# Mutating an antibody against a Chitinimonas arctica fimbrial protein

The target is a fimbrial protein from Chitinimonas arctica, or possibly one domain of it. The site spans strands and loops, mixing small and hydrophobic residues with a few charged ones.

Target sequence: MPTFGKTCIAQADTWVPLYTAGAGKAPTFNLNMVNCSAGVVTVGFAIGTAGVTNGDRLEFNTPLDPAGQISNVLERTGIQMSAGESIYVRASAANVVDARAYGYED

Starting antibody Fv: VH: EVQLVQSGAEVKKPGSSVKVSCKASGGTLSYYTISWVRQAPGQGLEWMGVIQHGVGWTNYAQKFQGRVTITADESTSTAYMELSSLRSEDTAVYYCARKDLLNPTEHYWGQGTLVTVSS VL: NFMLTQPHSVSESPGKTVTISCTRSSGNIGLYEVQWYQQRPGSAPTTVIYENDERPSGVPDRFSGSIDSSSNSASLTISGLKTEDEADYYCQSSDSKTSSKVFGGGTKLTVL

Co-folded model of the target and the binder:
């Protein structure tokens, strides 16, 4: 499956755009986020059109354990989005969470 | 219940430093952030910086870069804010604030510490 | 750098509804989560809204937060105003480059 976008989230408490679906596209994708640090962080995941507003959040303050522990990864699969929507990801600390979206679009 | 207790009021001379403490009851420092905010007399709130001790992350407002140091001591559950090269305009009440990572509805503020810088 | 602009003061009668605006000068406000703080005279601030529209434990549901991307602004709405709601209110959001937090200038709410 091709990667739609990947990043190490560089800005704390900020919804970082990862991918925007083009006109006429109906993507289906998977999202993976991993905590690479030695401490607990929280993550978020949203789909929106002009930032993140009410109803856009799919993950909100979800804790990820330190690297090497059981719950250090968020994986969500089979997510659909419409043309013009963007994938947003968020972390509570800078430079410690890697995020990747990958999938299939028509 | 979580309480944030700050050190007492201080009077300082210009050019000196101040170190304000913020002791959190309950929990492990690695599971929350501590922010520092000040308020000069009759003025609004001003953000100084934040520490997330568990991941080794600090972030400072540009205005205070080079003068402020925020640290934490896990064994005493205490965060510290040190401001150096004090000026009269640093006279303010200094607050710590806590955001819990595992309990996101839990937000707490310390009682404030008055720092007066006078010659 | 960016600024958050709030009205200097607002007033309204008990039982009515007030809305306090917070306009971001640059960058899309929908990317930089907004907090709202209440400060009664002589007291430390308290958090009344975090992450745009969420209430901390103990904050009544007559306090609500919202964002409007078209005006690049956030709003704090207080319904069923009570005299104890008389306070200063500050919004806060993050800088796009540094993740530093910035406060708005504050709004004095008078309940007449």
């Amino acid at each position: 499956m091709p990667t739609f976008g990947k990043t190490c989230i560089a800005q704390a408490d900020t919804w970082v755009p990862l991918y925007t679906a083009g006109a006429g596209k109906a993507p289906t994708f998977n999202l993976n986020m991993v905590n690479c640090s030695a401490g607990v962080v929280t993550v978020g995941f949203a789909i929106g059109t002009a930032g993140v507003t009410n109803g856009d959040r799919l993950e909100f303050n979800t804790p990820l354990d330190p690297a090497g522990q059981i719950s250090n990864v968020l994986e969500r699969t089979g997510i659909q989005m419409s043309a013009g929507e963007s994938i947003y990801v968020r972390a509570s600390a800078a430079n410690v969470v890697d995020a990747r979206a990958y999938g299939y679009e028509d | 219940e979580v309480q944030l207790v700050q050190s007492g009021a201080e009077v300082k001379k210009p050019g000196s430093s101040v170190k304000v403490s913020c002791k959190a009851s309950g929990g492990t420092l690695s599971y929350y952030t501590i922010s520092w905010v000040r308020q000069a007399p009759g003025q609004g709130l001003e953000w100084m910086g934040v520490i997330q001790h568990g991941v080794g992350w600090t972030n400072y407002a540009q205005k205070f870069q080079g003068r402020v140091t925020i640290t934490a001591d896990e064994s005493t559950s205490t965060a510290y804010m040190e401001l150096s090269s004090l000026r009269s305009e640093d006279t303010a009440v200094y607050y710590c604030a806590r955001k819990d990572l595992l309990n996101p509805t839990e937000h707490y503020w310390g009682q404030g510490t008055l720092v007066t810088v006078s010659s | 750098n960016f600024m958050l602009t709030q009205p200097h003061s607002v007033s309204e009668s008990p039982g009515k509804t007030v809305t306090i605006s917070c306009t971001r000068s640059s960058g899309n406000i929908g990317l930089y989560e907004v907090q709202w703080y209440q400060q009664r005279p002589g007291s430390a601030p308290t958090t009344v809204i975090y992450e745009n529209d969420e209430r901390p434990s103990g904050v009544p549901d007559r306090f609500s937060g919202s964002i409007d991307s078209s005006s690049n602004s956030a709003s704090l709405t207080i319904s069923g105003l009570k005299t104890e709601d008389e306070a200063d209110y500050y919004c806060q959001s993050s800088d796009s480059k540094t993740s530093s937090k910035v406060f708005g200038g504050g709004t004095k709410l008078t309940v007449l």

All structures and binding effects described here are computed, not measured. Binder residues are marked VH or VL, and unmarked residues belong to the target. Numbering runs sequentially along each chain rather than following an antibody scheme.

## Round 1

How does VH L101Y + VL E51V + VL E54F compare with the starting design?

Result: Predicted binding is weaker, so the starting design remains the current lead. The two new CDR-L2 side chains still lie against F60, but VL V51 gives up a salt bridge to R90 and hydrogen bonds to R57 and N61, while VL F54 loses a salt bridge to R57. VH Y101 touches T42 as leucine does. The lost polar contacts are a plausible cause.

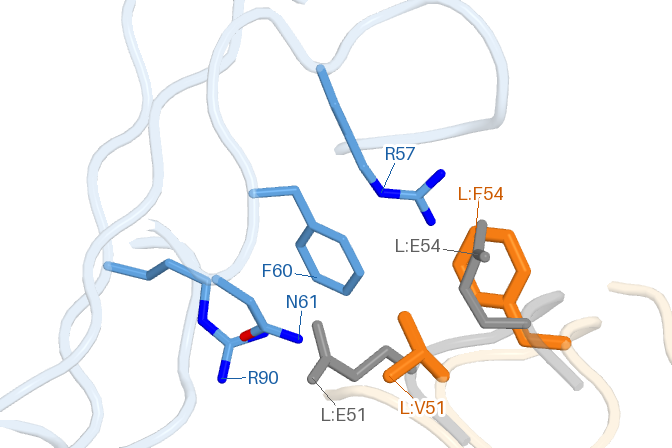
VL E51V + VL E54F near R57, F60, N61 and R90, with old side chains gray, new ones orange and target residues blue. The close-ups each come from a single predicted structure, whose polar contacts are dashed; the text counts only contacts that most of the models share.

## Round 2

What does VH G54R + VL L31I + VL E51Y do?

Result: The set is computed to be unfavorable and is dropped. In CDR-L1, VL I31 keeps its contacts with W15 but loses G51 and Y88, perhaps because isoleucine branches closer to the backbone. VL Y51 retains F60 and N61 without the R90 salt bridge, and VH R54 only grazes A38 and G39. No single mutation can be blamed.

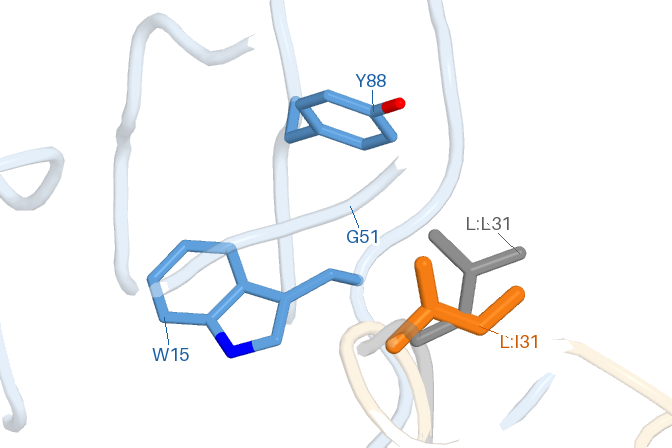
VL L31I with target W15, G51 and Y88.

## Round 3

How does VH K99R + VH L102R + VL G30L fare?

Result: Predicted binding is stronger, and this becomes the current lead. In CDR-H3, VH K99 sits near the like-charged R90, whereas its replacement forms a salt bridge with D13. VH R102 trades contact with P63 for V40 and a salt bridge to D65. In CDR-L1, VL L30 lays a side chain across G51, V52 and T53. Charge pairing and added packing may both contribute.

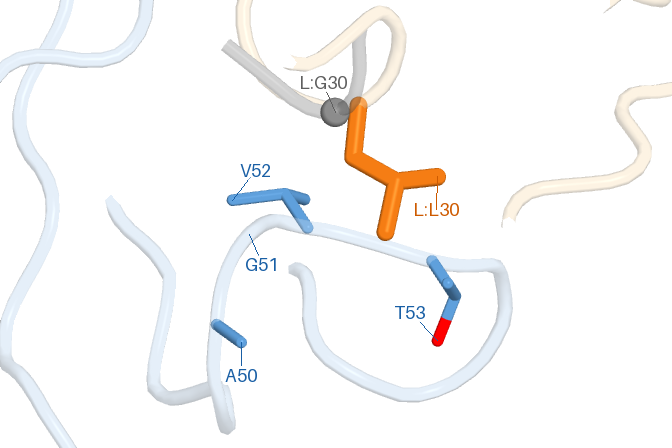
VL G30L beside target A50, G51, V52 and T53.

## Round 4

What is the effect of VL S100G?

Result: Predicted binding is about the same, and the current lead stands. Neither residue makes a lasting target contact from this CDR-L3 position.

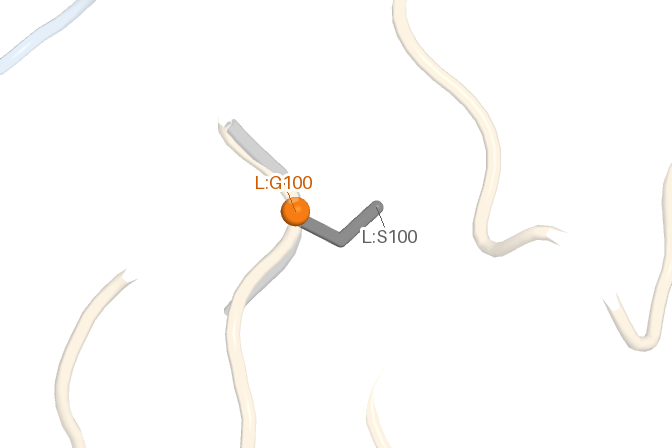
VL S100G, with no target residue near enough to draw.

## Round 5

What follows from VH R102L + VH N103K + VL L30G?

Result: This is a predicted loss and is not kept. VH L102 returns to P63, giving up V40 and the D65 salt bridge, while VL G30 only brushes W15 and V52. VH position 103 has no steady contact either way. Undoing two of round 3's mutations probably explains the result.

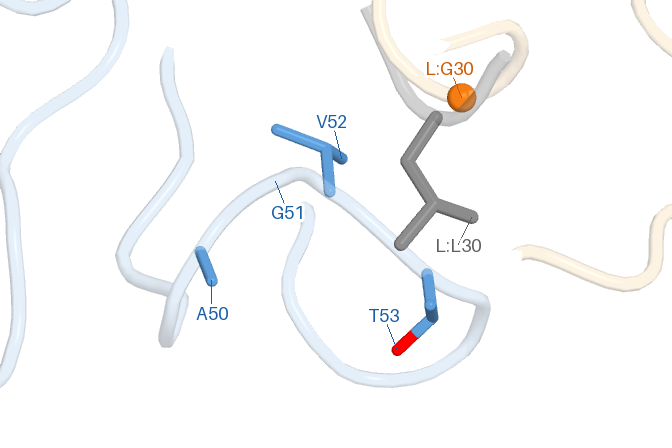
VL L30G beside target A50, G51, V52 and T53.

## Round 6

How does VL Y32F affect the design?

Result: By the model, it is more likely to bind, and VL F32 joins the current lead. Both rings rest against T14 from CDR-L1, so the hydroxyl appears dispensable. No new contact appears, and the neighboring leucines lose some packing, leaving the gain unexplained.

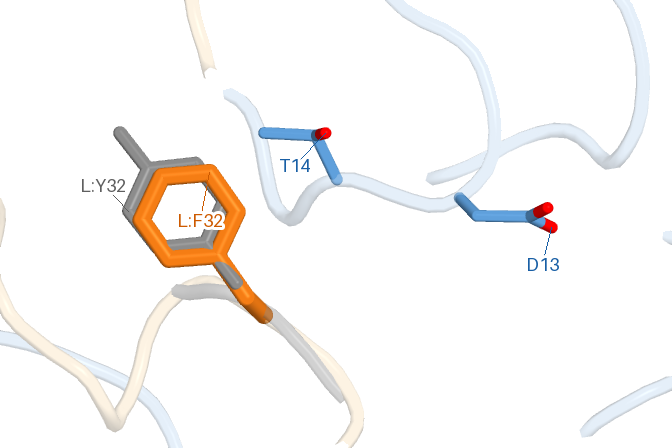
VL Y32F with target D13 and T14.

## Round 7

What happens with VL N28H + VL F32Y?

Result: Predicted binding weakens, and the pair is discarded. Like asparagine, VL H28 hydrogen-bonds to the A50 backbone, and VL Y32 still touches T14. Round 6 points to the restored tyrosine as a likely cost, while the histidine's own effect is unknown.

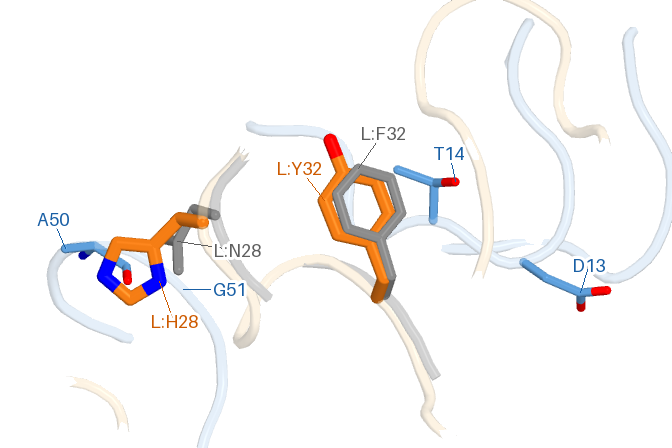
VL N28H + VL F32Y near target D13, T14, A50 and G51.

## Round 8

How does VL L30G + VL L31D compare with the current lead?

Result: The predicted loss is large, so both leucines stay. Together they cover G51, T53 and Y88 and make backbone hydrogen bonds to V52 and W15. Glycine and aspartate keep none of these contacts, which suggests that hydrophobic side chains help seat the CDR-L1 backbone.

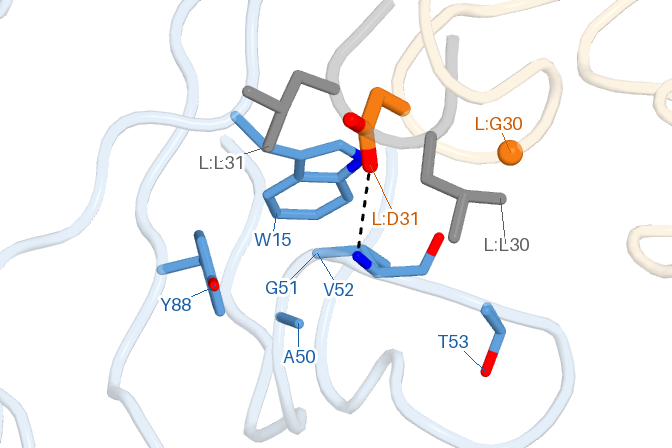
VL L30G + VL L31D with target W15, A50 to T53, and Y88.

## Round 9

What does VL S94V + VL S96G do?

Result: The pair is computed to be favorable and is carried forward. In CDR-L3, VL V94 lightly touches A12, D13 and T14, where serine grazes only D13. VL G96 skims T14 as well as Q11, and elsewhere VH V55 gains contact with target V96. The fit may be subtly better, but such light contacts offer no firm explanation.

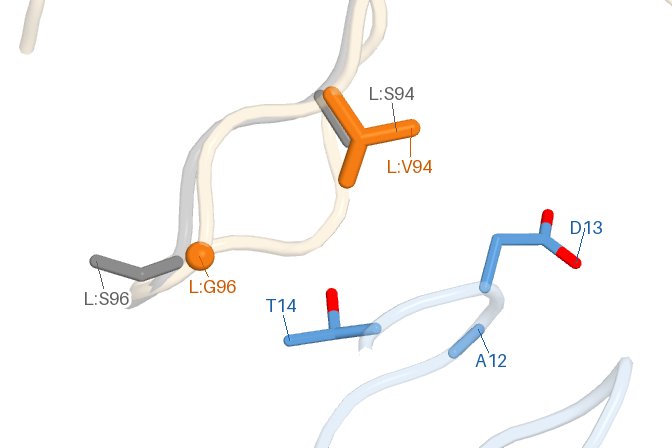
VL S94V + VL S96G near target A12, D13 and T14.

## Round 10

How does VH G54Q + VH V55L + VH L101A fare?

Result: Predicted binding is far weaker, and the current lead is unchanged. In CDR-H2, VH Q54 loses glycine's backbone hydrogen bond to G39, and VH L55 loses S37 and V96. In CDR-H3, VH A101 no longer reaches T42, and the salt bridge from VH R99 to D13 also goes. Extra bulk in one loop and too little in the other may both matter.

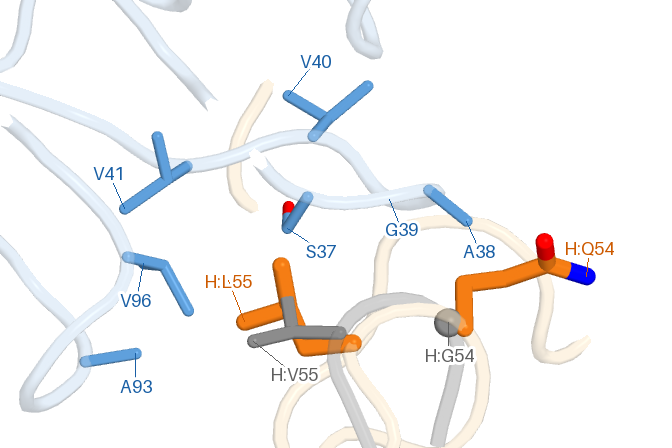
VH G54Q + VH V55L with target S37 to V41, A93 and V96.

## Round 11

What is the effect of VL L30Y?

Result: The model makes this variant less likely to bind, so leucine stays. Tyrosine keeps the G51 and T53 contacts and the backbone hydrogen bond to V52, and even adds packing there. The contacts do not explain the loss, though the ring may fit this loop less comfortably.

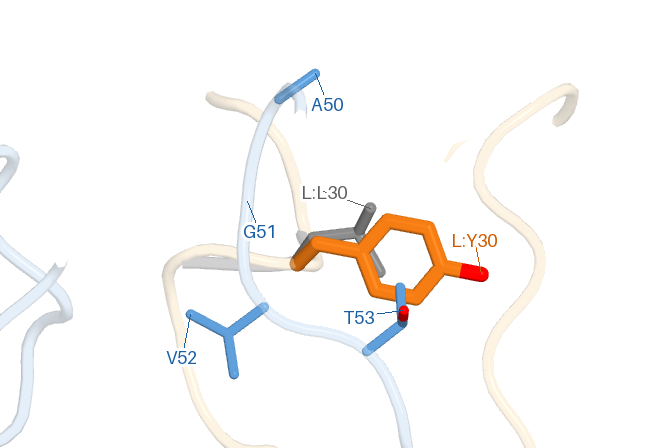
VL L30Y beside target A50, G51, V52 and T53.

## Round 12

What happens with VL E51D + VL G96Q + VL K101N?

Result: There is little predicted change, and the set is not adopted. The shorter VL D51 keeps F60 and N61 but loses the R90 salt bridge, VL N101 loses the bridge to D13, and VL Q96 remains peripheral. Neither bridge seems essential here, although opposing effects could cancel.

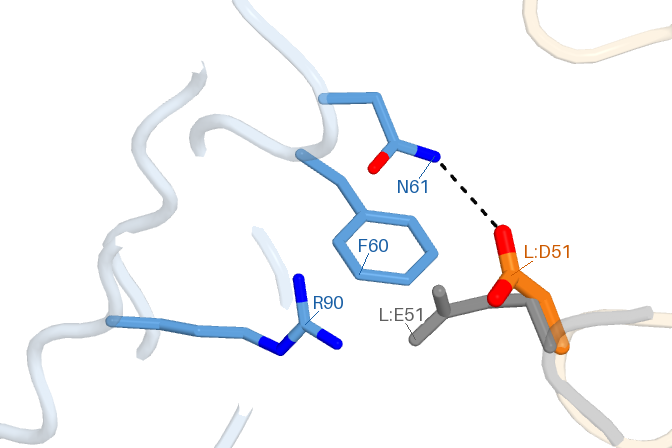
VL E51D with target F60, N61 and R90.

## Round 13

How does VH W57Y affect the design?

Result: It is computed to be roughly neutral, and tryptophan is retained. Either ring lies against A12, A93 and A94 from CDR-H2, so the smaller aromatic seems sufficient for this alanine patch.

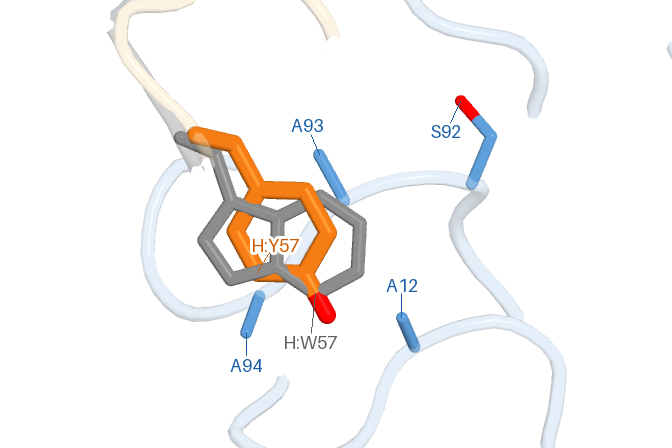
VH W57Y near target A12, S92, A93 and A94.

## Round 14

What does VL L30G do on its own?

Result: Predicted binding is much weaker, and the mutation is rejected. Packing against G51 and T53 disappears along with the backbone hydrogen bond to V52. This isolates the leucine's importance in the current lead, where it probably holds CDR-L1 against the target loop.

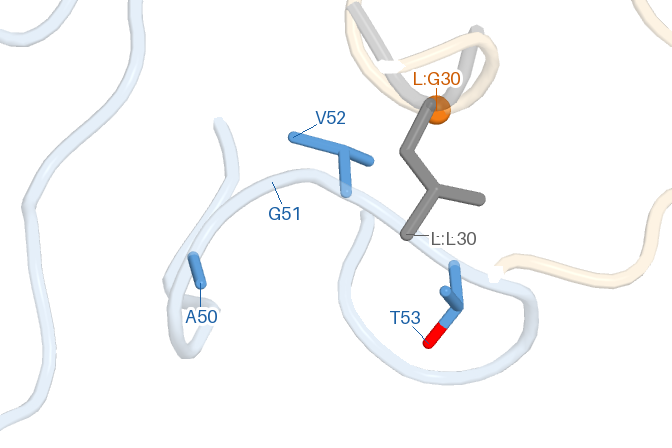
VL L30G with target A50, G51, V52 and T53.

## Round 15

How does VH Y31D fare?

Result: Predicted binding hardly moves, and the current lead stands. Tyrosine in CDR-H1 leans on V40, which aspartate scarcely reaches. The contact may be expendable because CDR-H3 also covers V40.

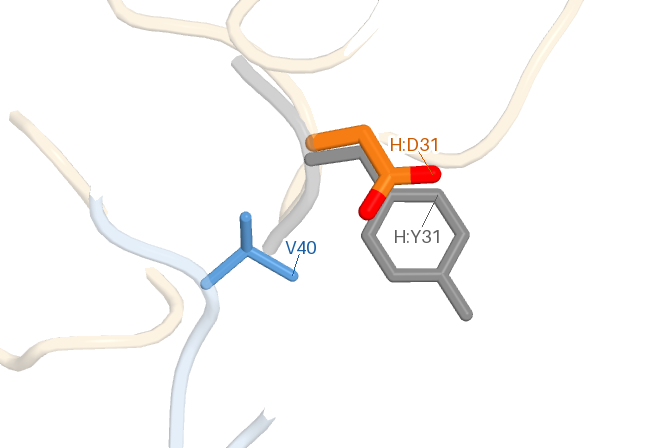
VH Y31D beside target V40.

## What this target wants

The best design is the lead from round 9, with predicted binding far stronger than at the start and a confidently modelled interface. It carries VH K99R + VH L102R + VL G30L + VL Y32F + VL S94V + VL S96G.

Final sequence: VH: EVQLVQSGAEVKKPGSSVKVSCKASGGTLSYYTISWVRQAPGQGLEWMGVIQHGVGWTNYAQKFQGRVTITADESTSTAYMELSSLRSEDTAVYYCARRDLRNPTEHYWGQGTLVTVSS VL: NFMLTQPHSVSESPGKTVTISCTRSSGNILLFEVQWYQQRPGSAPTTVIYENDERPSGVPDRFSGSIDSSSNSASLTISGLKTEDEADYYCQSVDGKTSSKVFGGGTKLTVL

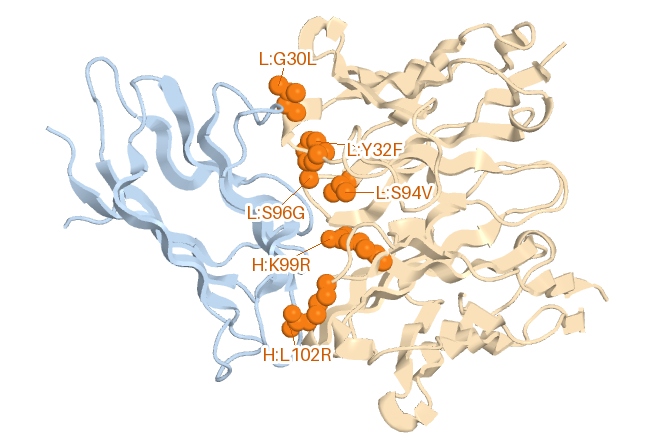
The final complex, with the target pale blue, the binder pale orange and side chains that differ from the start as orange spheres.

The predictions most clearly favor a hydrophobic CDR-L1. Leucine at VL 30 beats glycine and tyrosine against the G51 to T53 loop, and phenylalanine at VL 32 beats tyrosine against T14.

On the less direct evidence of grouped mutations, they favor leucine at VL 31 by W15 and Y88, arginines at VH 99 and VH 102 facing D13 and D65, and VL V94 together with VL G96. They also support keeping compact VH G54 and VH V55 by G39, VH L101 on V40 and T42, and an acidic CDR-L2. VH 57 accepts either aromatic tried, and VH 31 and VL 100 tolerate the replacements tested.

By the model, the main things to avoid are stripping the CDR-L1 leucines and enlarging the CDR-H2 tip while shortening VH L101.